# Reworking a minibinder against an ImmA/IrrE peptidase

The starting design was a helical minibinder of 85 residues, set against an ImmA/IrrE family metallo-endopeptidase from Zhihengliuella.

Target sequence: MLVKEAAKLDAEQVLNTYWDGNFPVDVNGIAKKMGVEVFDSILASDISGYIVKRPGEPAEIHVATDHVPTRKRFTVAHELGHFVERTTRAGDDDFGYVEKRGGKRTLQEFYADEFAGHVLMPQKDVDKMGREGKKPFEMAKAFGVSLDAMMVRLRRLHADA

Starting binder: SADRRALIALLESMEGEDMLNEEEFERVEALMRRIGRAPAEVRAAYREFKWAWFRARGQEGTGNRPIEREFKRAFRAFLDALRAQ

Every structure and binding outcome here is a computer prediction, and none was measured in an experiment.

The binder's third helix lay across target strands and their neighbouring loops. Its W51 rested on target V52 and R54, while its F54 covered target V52 and G96 through V98. Around them, binder E22, E48, K50 and R57 formed salt bridges with target K100, R54, D94 and D46, respectively. At each step, a script made replacements in the incumbent, the best design so far.

## Step 1: Q59R and E60A

Binder Q59 hydrogen-bonded to target Y50, and the adjacent loop residue E60 grazed target A44. With both replaced, the design scored far below the start. R59 bonded to target S41 and H62 instead, and binder K50 lost its hydrogen bond to target D94. The longer arginine may have shifted the helix, though neither replacement was tested alone.

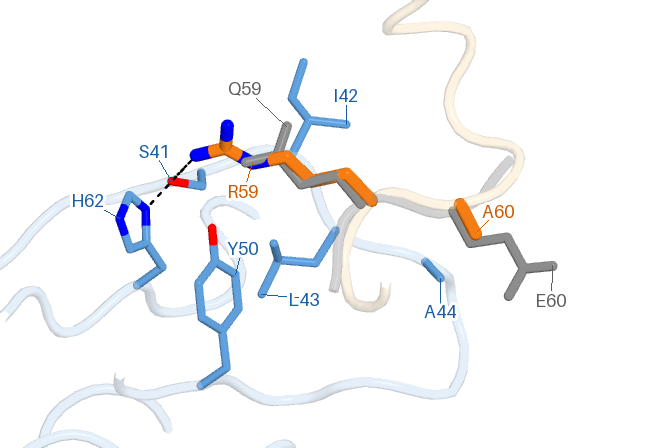
Q59R and E60A near target S41, A44, Y50 and H62, with old side chains gray, new ones orange and target residues blue. Dashes in these pictures mark polar contacts in a single prediction; the text counts only contacts that most of the models share.

## Step 2: K50N and G58Y

Binder K50 held target D94 by both charge and a hydrogen bond, while binder G58 bonded backbone to backbone with target A44. The modelled interface deteriorated sharply, leaving no reliable placement for the binder. A tyrosine ring may not fit where glycine sat, and removing the lysine's charge could also have contributed.

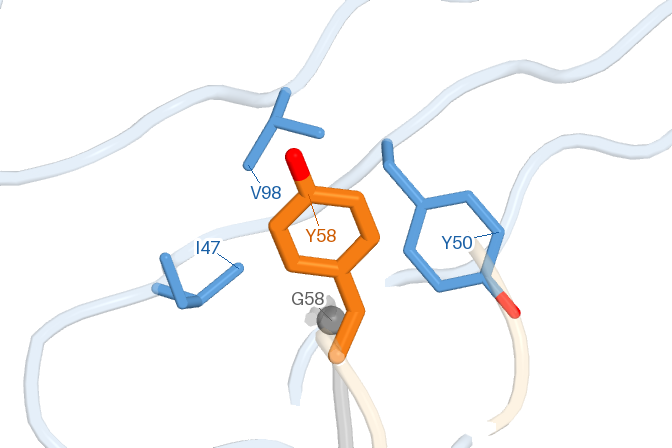
G58Y beside target I47, Y50 and V98.

## Step 3: E26Y and W51Y

E26, on the binder's second helix, paired with target K104, and binder W51 lay against target V52 and R54. This variant scored above the start and became the incumbent. Y51 kept the same packing partners, whereas Y26 found no stable contact. Perhaps the smaller ring at 51 fitted more comfortably, but the gain belongs to the pair.

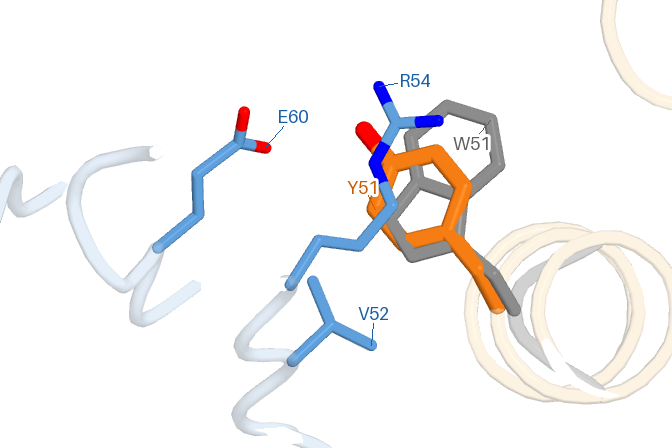
W51Y with target V52, R54 and E60.

## Step 4: Y51R

Arginine next replaced that tyrosine over target V52 and R54. The result scored far below the incumbent, and its position on the target was uncertain. An aromatic face can cover both a valine and an arginine, so exchanging it for a positive charge probably cost packing and introduced repulsion.

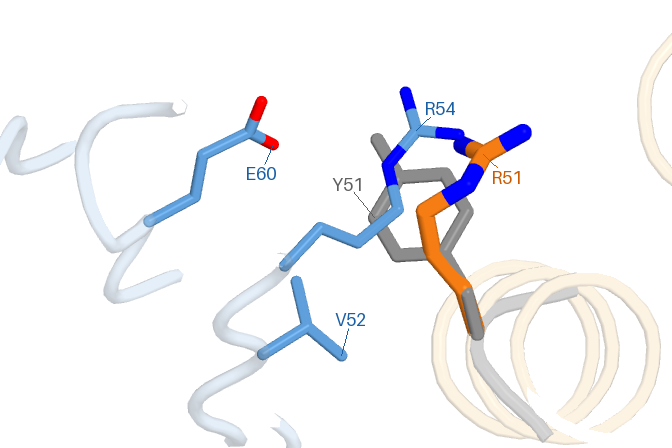
Y51R laid onto the earlier design's pose, near target V52, R54 and E60.

## Step 5: R57T

Binder R57 paired with target D46 and leaned on target I47, although it also sat near the like charge of target K100. With threonine there, the modelled interface deteriorated greatly. T57 only brushed target I47 and V98, and binder E22 lost its salt bridge. Arginine's reach and charge apparently outweighed any repulsion.

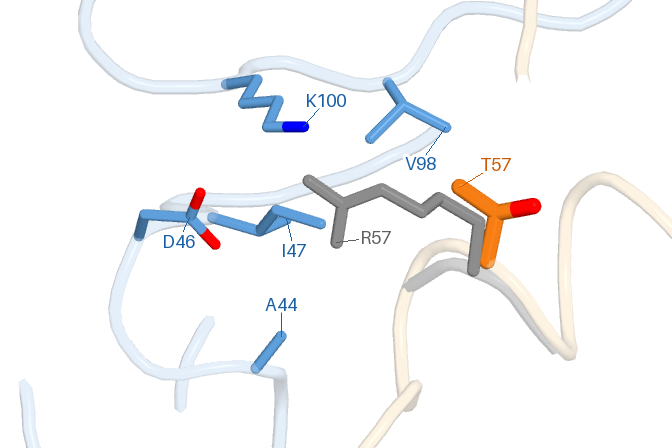
R57T among target D46, I47, V98 and K100.

## Step 6: K50N and W53T

In the incumbent, K50 engaged target D94 and W53 rested on target V98. Shortening both gave a design that scored far below it. N50 scarcely reached target D94, T53 had no lasting partner, and the bridge from binder E22 to target K100 disappeared. The short polar side chains probably covered too little of the target, though their separate effects are unknown.

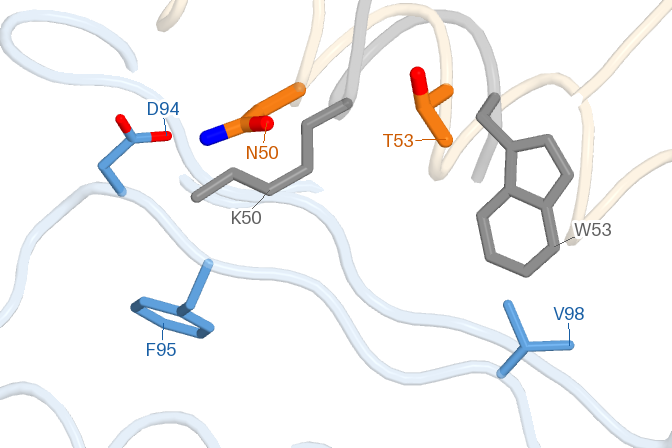
K50N and W53T with target D94, F95 and V98.

## Step 7: G58A

This replacement added a methyl group to binder G58, whose backbone bonded to that of target A44. The modelled interface improved, and alanine was carried forward. A58 preserved the backbone bond and nestled against target Y50, although binder Q59 lost its hydrogen bond to that ring. The methyl likely filled a small gap, and alanine's preference for helices may have helped.

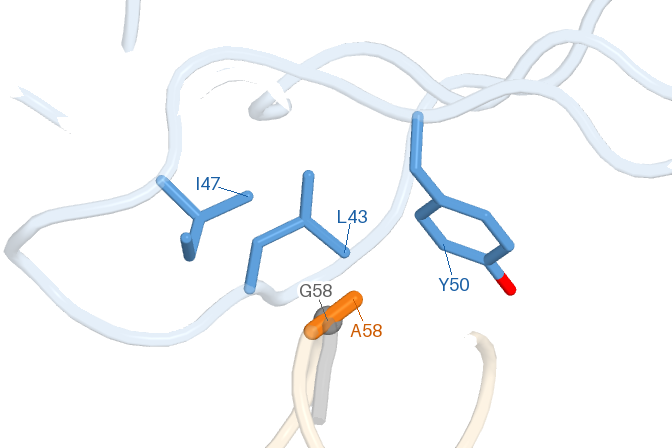
G58A next to target L43, I47 and Y50.

## Step 8: K50L and T62Y

Leucine replaced binder K50, the partner of target D94, and tyrosine replaced T62, a binder loop residue lying on target I42 and L43. Together they scored far below the incumbent. No dependable arrangement emerged, so contacts cannot say whether the missing charge or the bulkier loop residue was responsible.

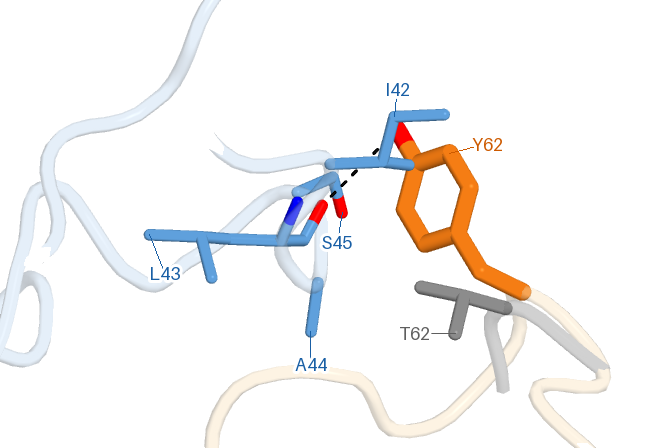
T62Y alongside target I42, L43, A44 and S45.

## Step 9: K50H and F54T

Binder K50, paired with target D94, changed along with binder F54, which spanned target V52, G96, Y97 and V98. The design scored about level with the incumbent, which stayed in place. H50 bonded to the backbone of target G96, while T54 touched target Y50, V52, G96 and V98. These contacts, plus new packing of binder Y26 on target K104, may have offset the loss of the ring.

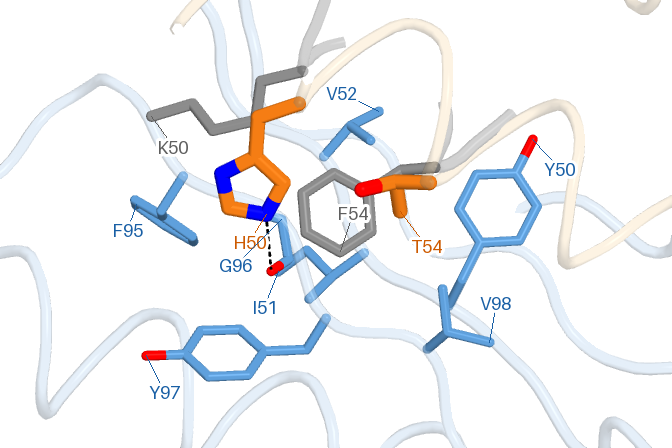
F54T and K50H near target Y50, V52, G96 and V98.

## Step 10: F54M and E60D

Binder F54 sat centrally over target V52 and G96 through V98, whereas binder E60 only skimmed target A44. Replacing them made the modelled interface deteriorate badly. M54 kept target G96 and V98 but missed V52 and Y97, and binder K50 came away from target D94. D60 remained marginal, making methionine the likelier cause.

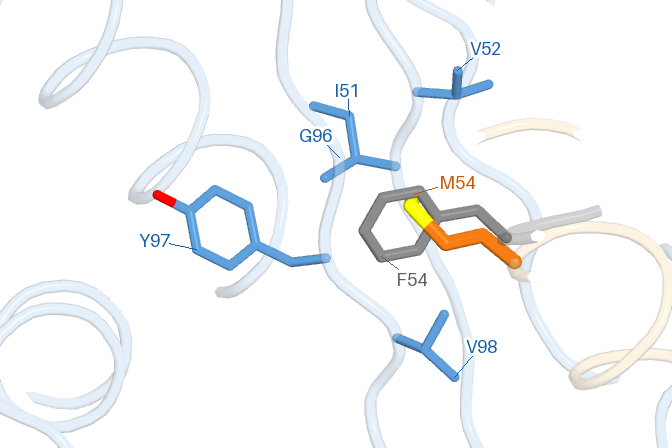
F54M with target V52, G96, Y97 and V98.

## Step 11: E22K

Lysine reversed the charge of binder E22, which had formed a salt bridge with target K100. The variant scored far below the incumbent. K22 found a new partner in target E99, but binder R57 left target D46 and I47 for V98 and K100. The new bridge seems not to have repaid that rearrangement.

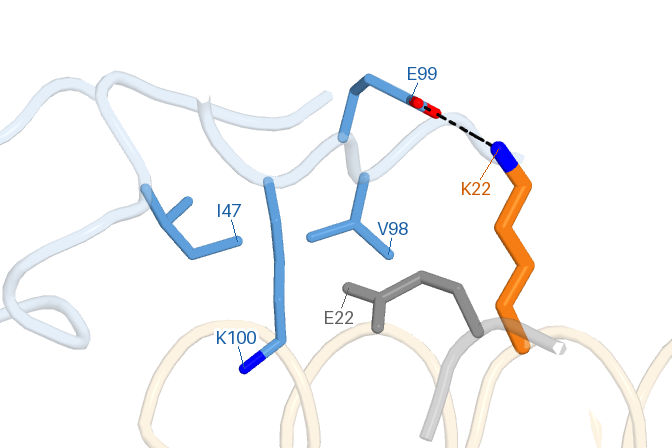
E22K beside target V98, E99 and K100.

## Step 12: F54M

Here methionine alone replaced the binder ring covering target V52 and G96 through V98. The modelled interface deteriorated steeply, showing that E60D was not needed for such a drop. M54 again lacked contact with target V52 and Y97, and new hydrogen bonds from binder Y51 did not compensate. A flexible, unbranched chain appears to fill this site poorly.

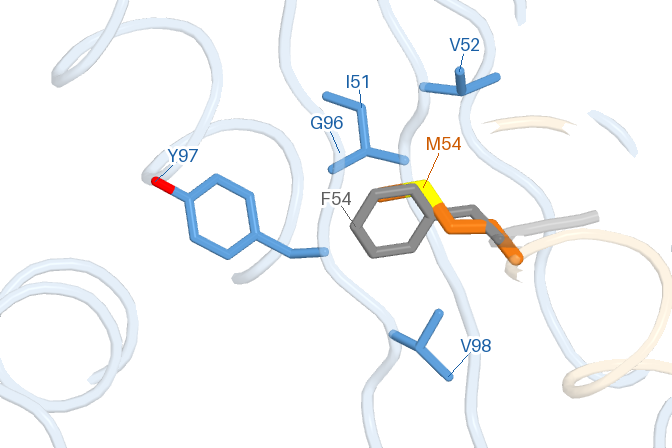
F54M against target I51, V52 and G96 through V98.

## Step 13: E22Y

Binder E22, the partner of target K100, became an uncharged aromatic residue. This design scored far below the incumbent. Yet Y22 lay along target V98, E99 and K100 and hydrogen-bonded to that loop's backbone. Binder K50 did lose some contact with target D94, but the contacts do not readily explain so large a fall.

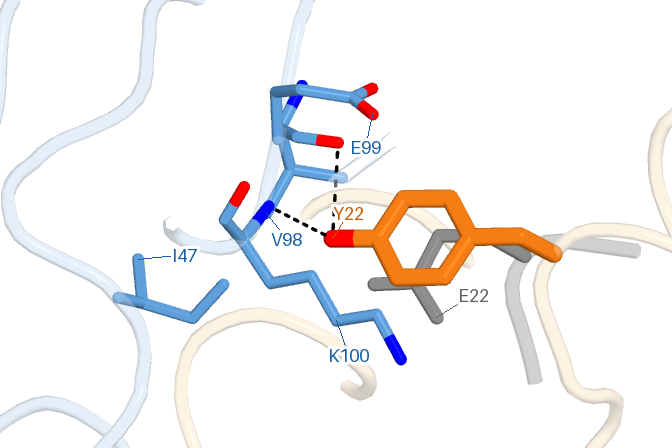
E22Y at target V98, E99 and K100.

## Step 14: E22Q and E60Q

Glutamine neutralized both binder E22, opposite target K100, and binder E60, at the fringe of target A44. The modelled interface deteriorated, though less severely than in the previous step. Q22 bonded to the backbone of target V98, Q60 stayed peripheral, and binder K50 disengaged from target D94. Lost charge pairing may have gone uncompensated here, but the cause is unresolved.

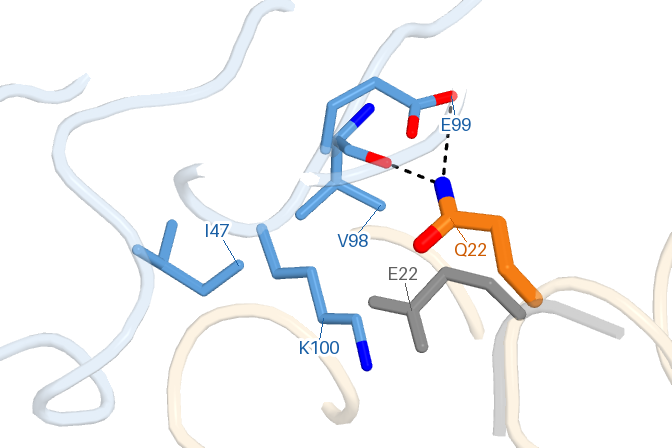
E22Q near target I47, V98 and K100.

## Step 15: R55I and R57M

Hydrophobic residues replaced binder R55, which lay on target Y50, and binder R57, which met target D46 and I47. The pair scored far below the incumbent and could not be placed with any certainty. Losing the bridge to target D46 is a plausible reason, as with R57T, although isoleucine may share the blame.

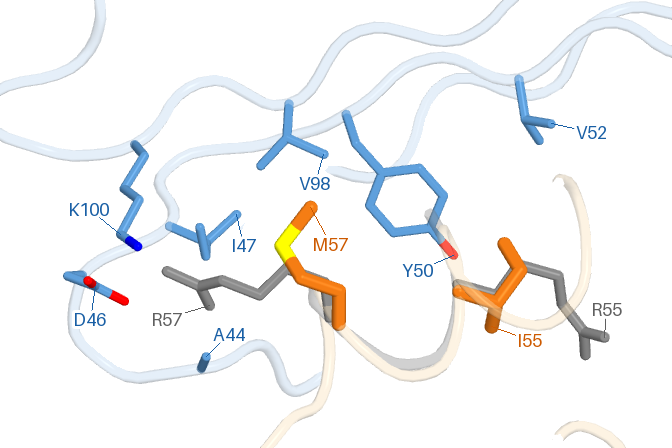
R57M and R55I among target D46, I47, Y50 and V52.

## Step 16: E22H and F54Y

Histidine took the place of binder E22 opposite target K100, while binder F54, over target V52 and G96 through V98, gained a hydroxyl. The modelled interface improved, making this the incumbent. H22 bonded to the backbone of target V98 and rested against target K100. Y54 retained target V52, G96 and V98, though binder K50 let go of target D94. A compact polar ring may suit the loop while tyrosine preserves the central packing, but neither can be credited separately.

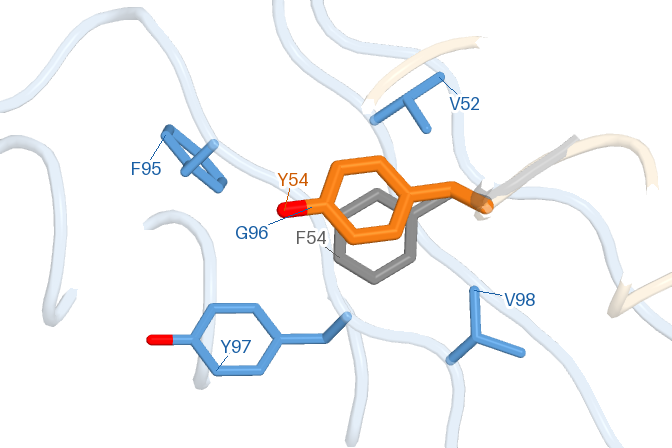
F54Y over target V52, G96, Y97 and V98.

## Step 17: A58E

Glutamate replaced binder A58, which touched target Y50 and shared a backbone hydrogen bond with target A44. The variant scored far below the incumbent, with no trustworthy model of the complex. As with tyrosine at this position, there was probably too little room, and burying a charge would add to the cost.

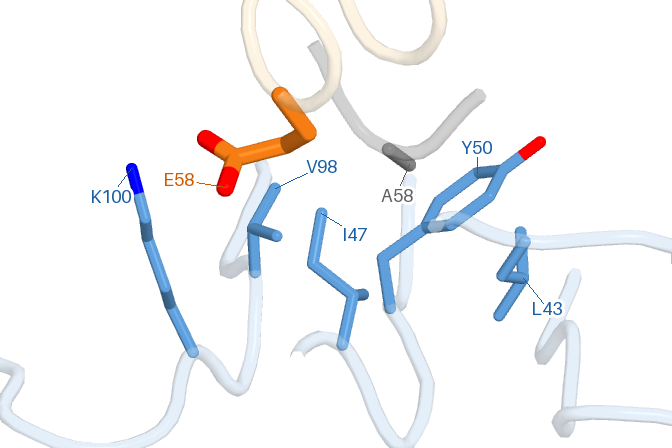
A58E beside target L43, I47 and Y50.

## The final design

The best design came from step 16, combining E22H, E26Y, W51Y, F54Y and G58A. It scored far above the start, and its interface was predicted with confidence.

Final binder: SADRRALIALLESMEGEDMLNHEEFYRVEALMRRIGRAPAEVRAAYREFKYAWYRARAQEGTGNRPIEREFKRAFRAFLDALRAQ

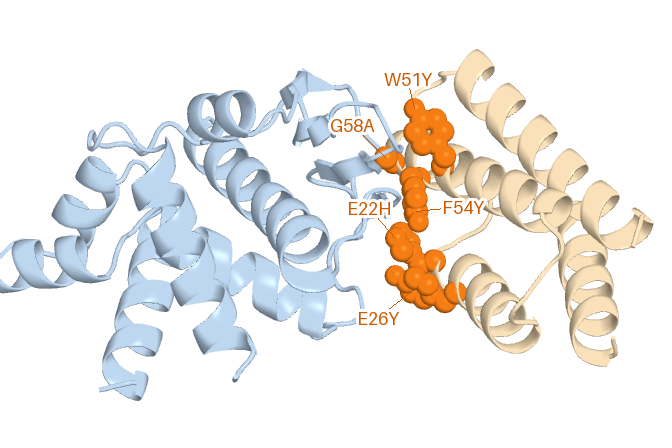
The final complex, with the target pale blue, the binder pale orange and side chains that differ from the start as orange spheres.

## What this target wants from a binder

The predictions favor a helix that covers target V52 from binder positions 51 and 54. Position 51 suited an aromatic ring and fared badly with arginine. At 54, phenylalanine, tyrosine and threonine (alongside K50H) all kept contact with target V52, whereas methionine lost it and is best avoided. Binder position 58 called for a small side chain, with alanine reaching target Y50 while preserving the backbone bond to target A44. Designs with bulk or charge there scored far below their incumbents.

Around that core, the models favor keeping binder R57 opposite target D46. The final design also paired its R47 with target D94 and its E48 with target R54, and laid its R55 on target Y50 and its T62 on target I42 and L43, though none of these was tested alone. Binder K50's salt bridge was dispensable in the end, even if paired replacements putting asparagine or leucine there did poorly.

At binder position 22, facing the target's V98 to K100 loop, the predictions favor glutamate, or histidine together with binder Y54. They disfavor lysine and tyrosine there, even though both made new contacts with the loop.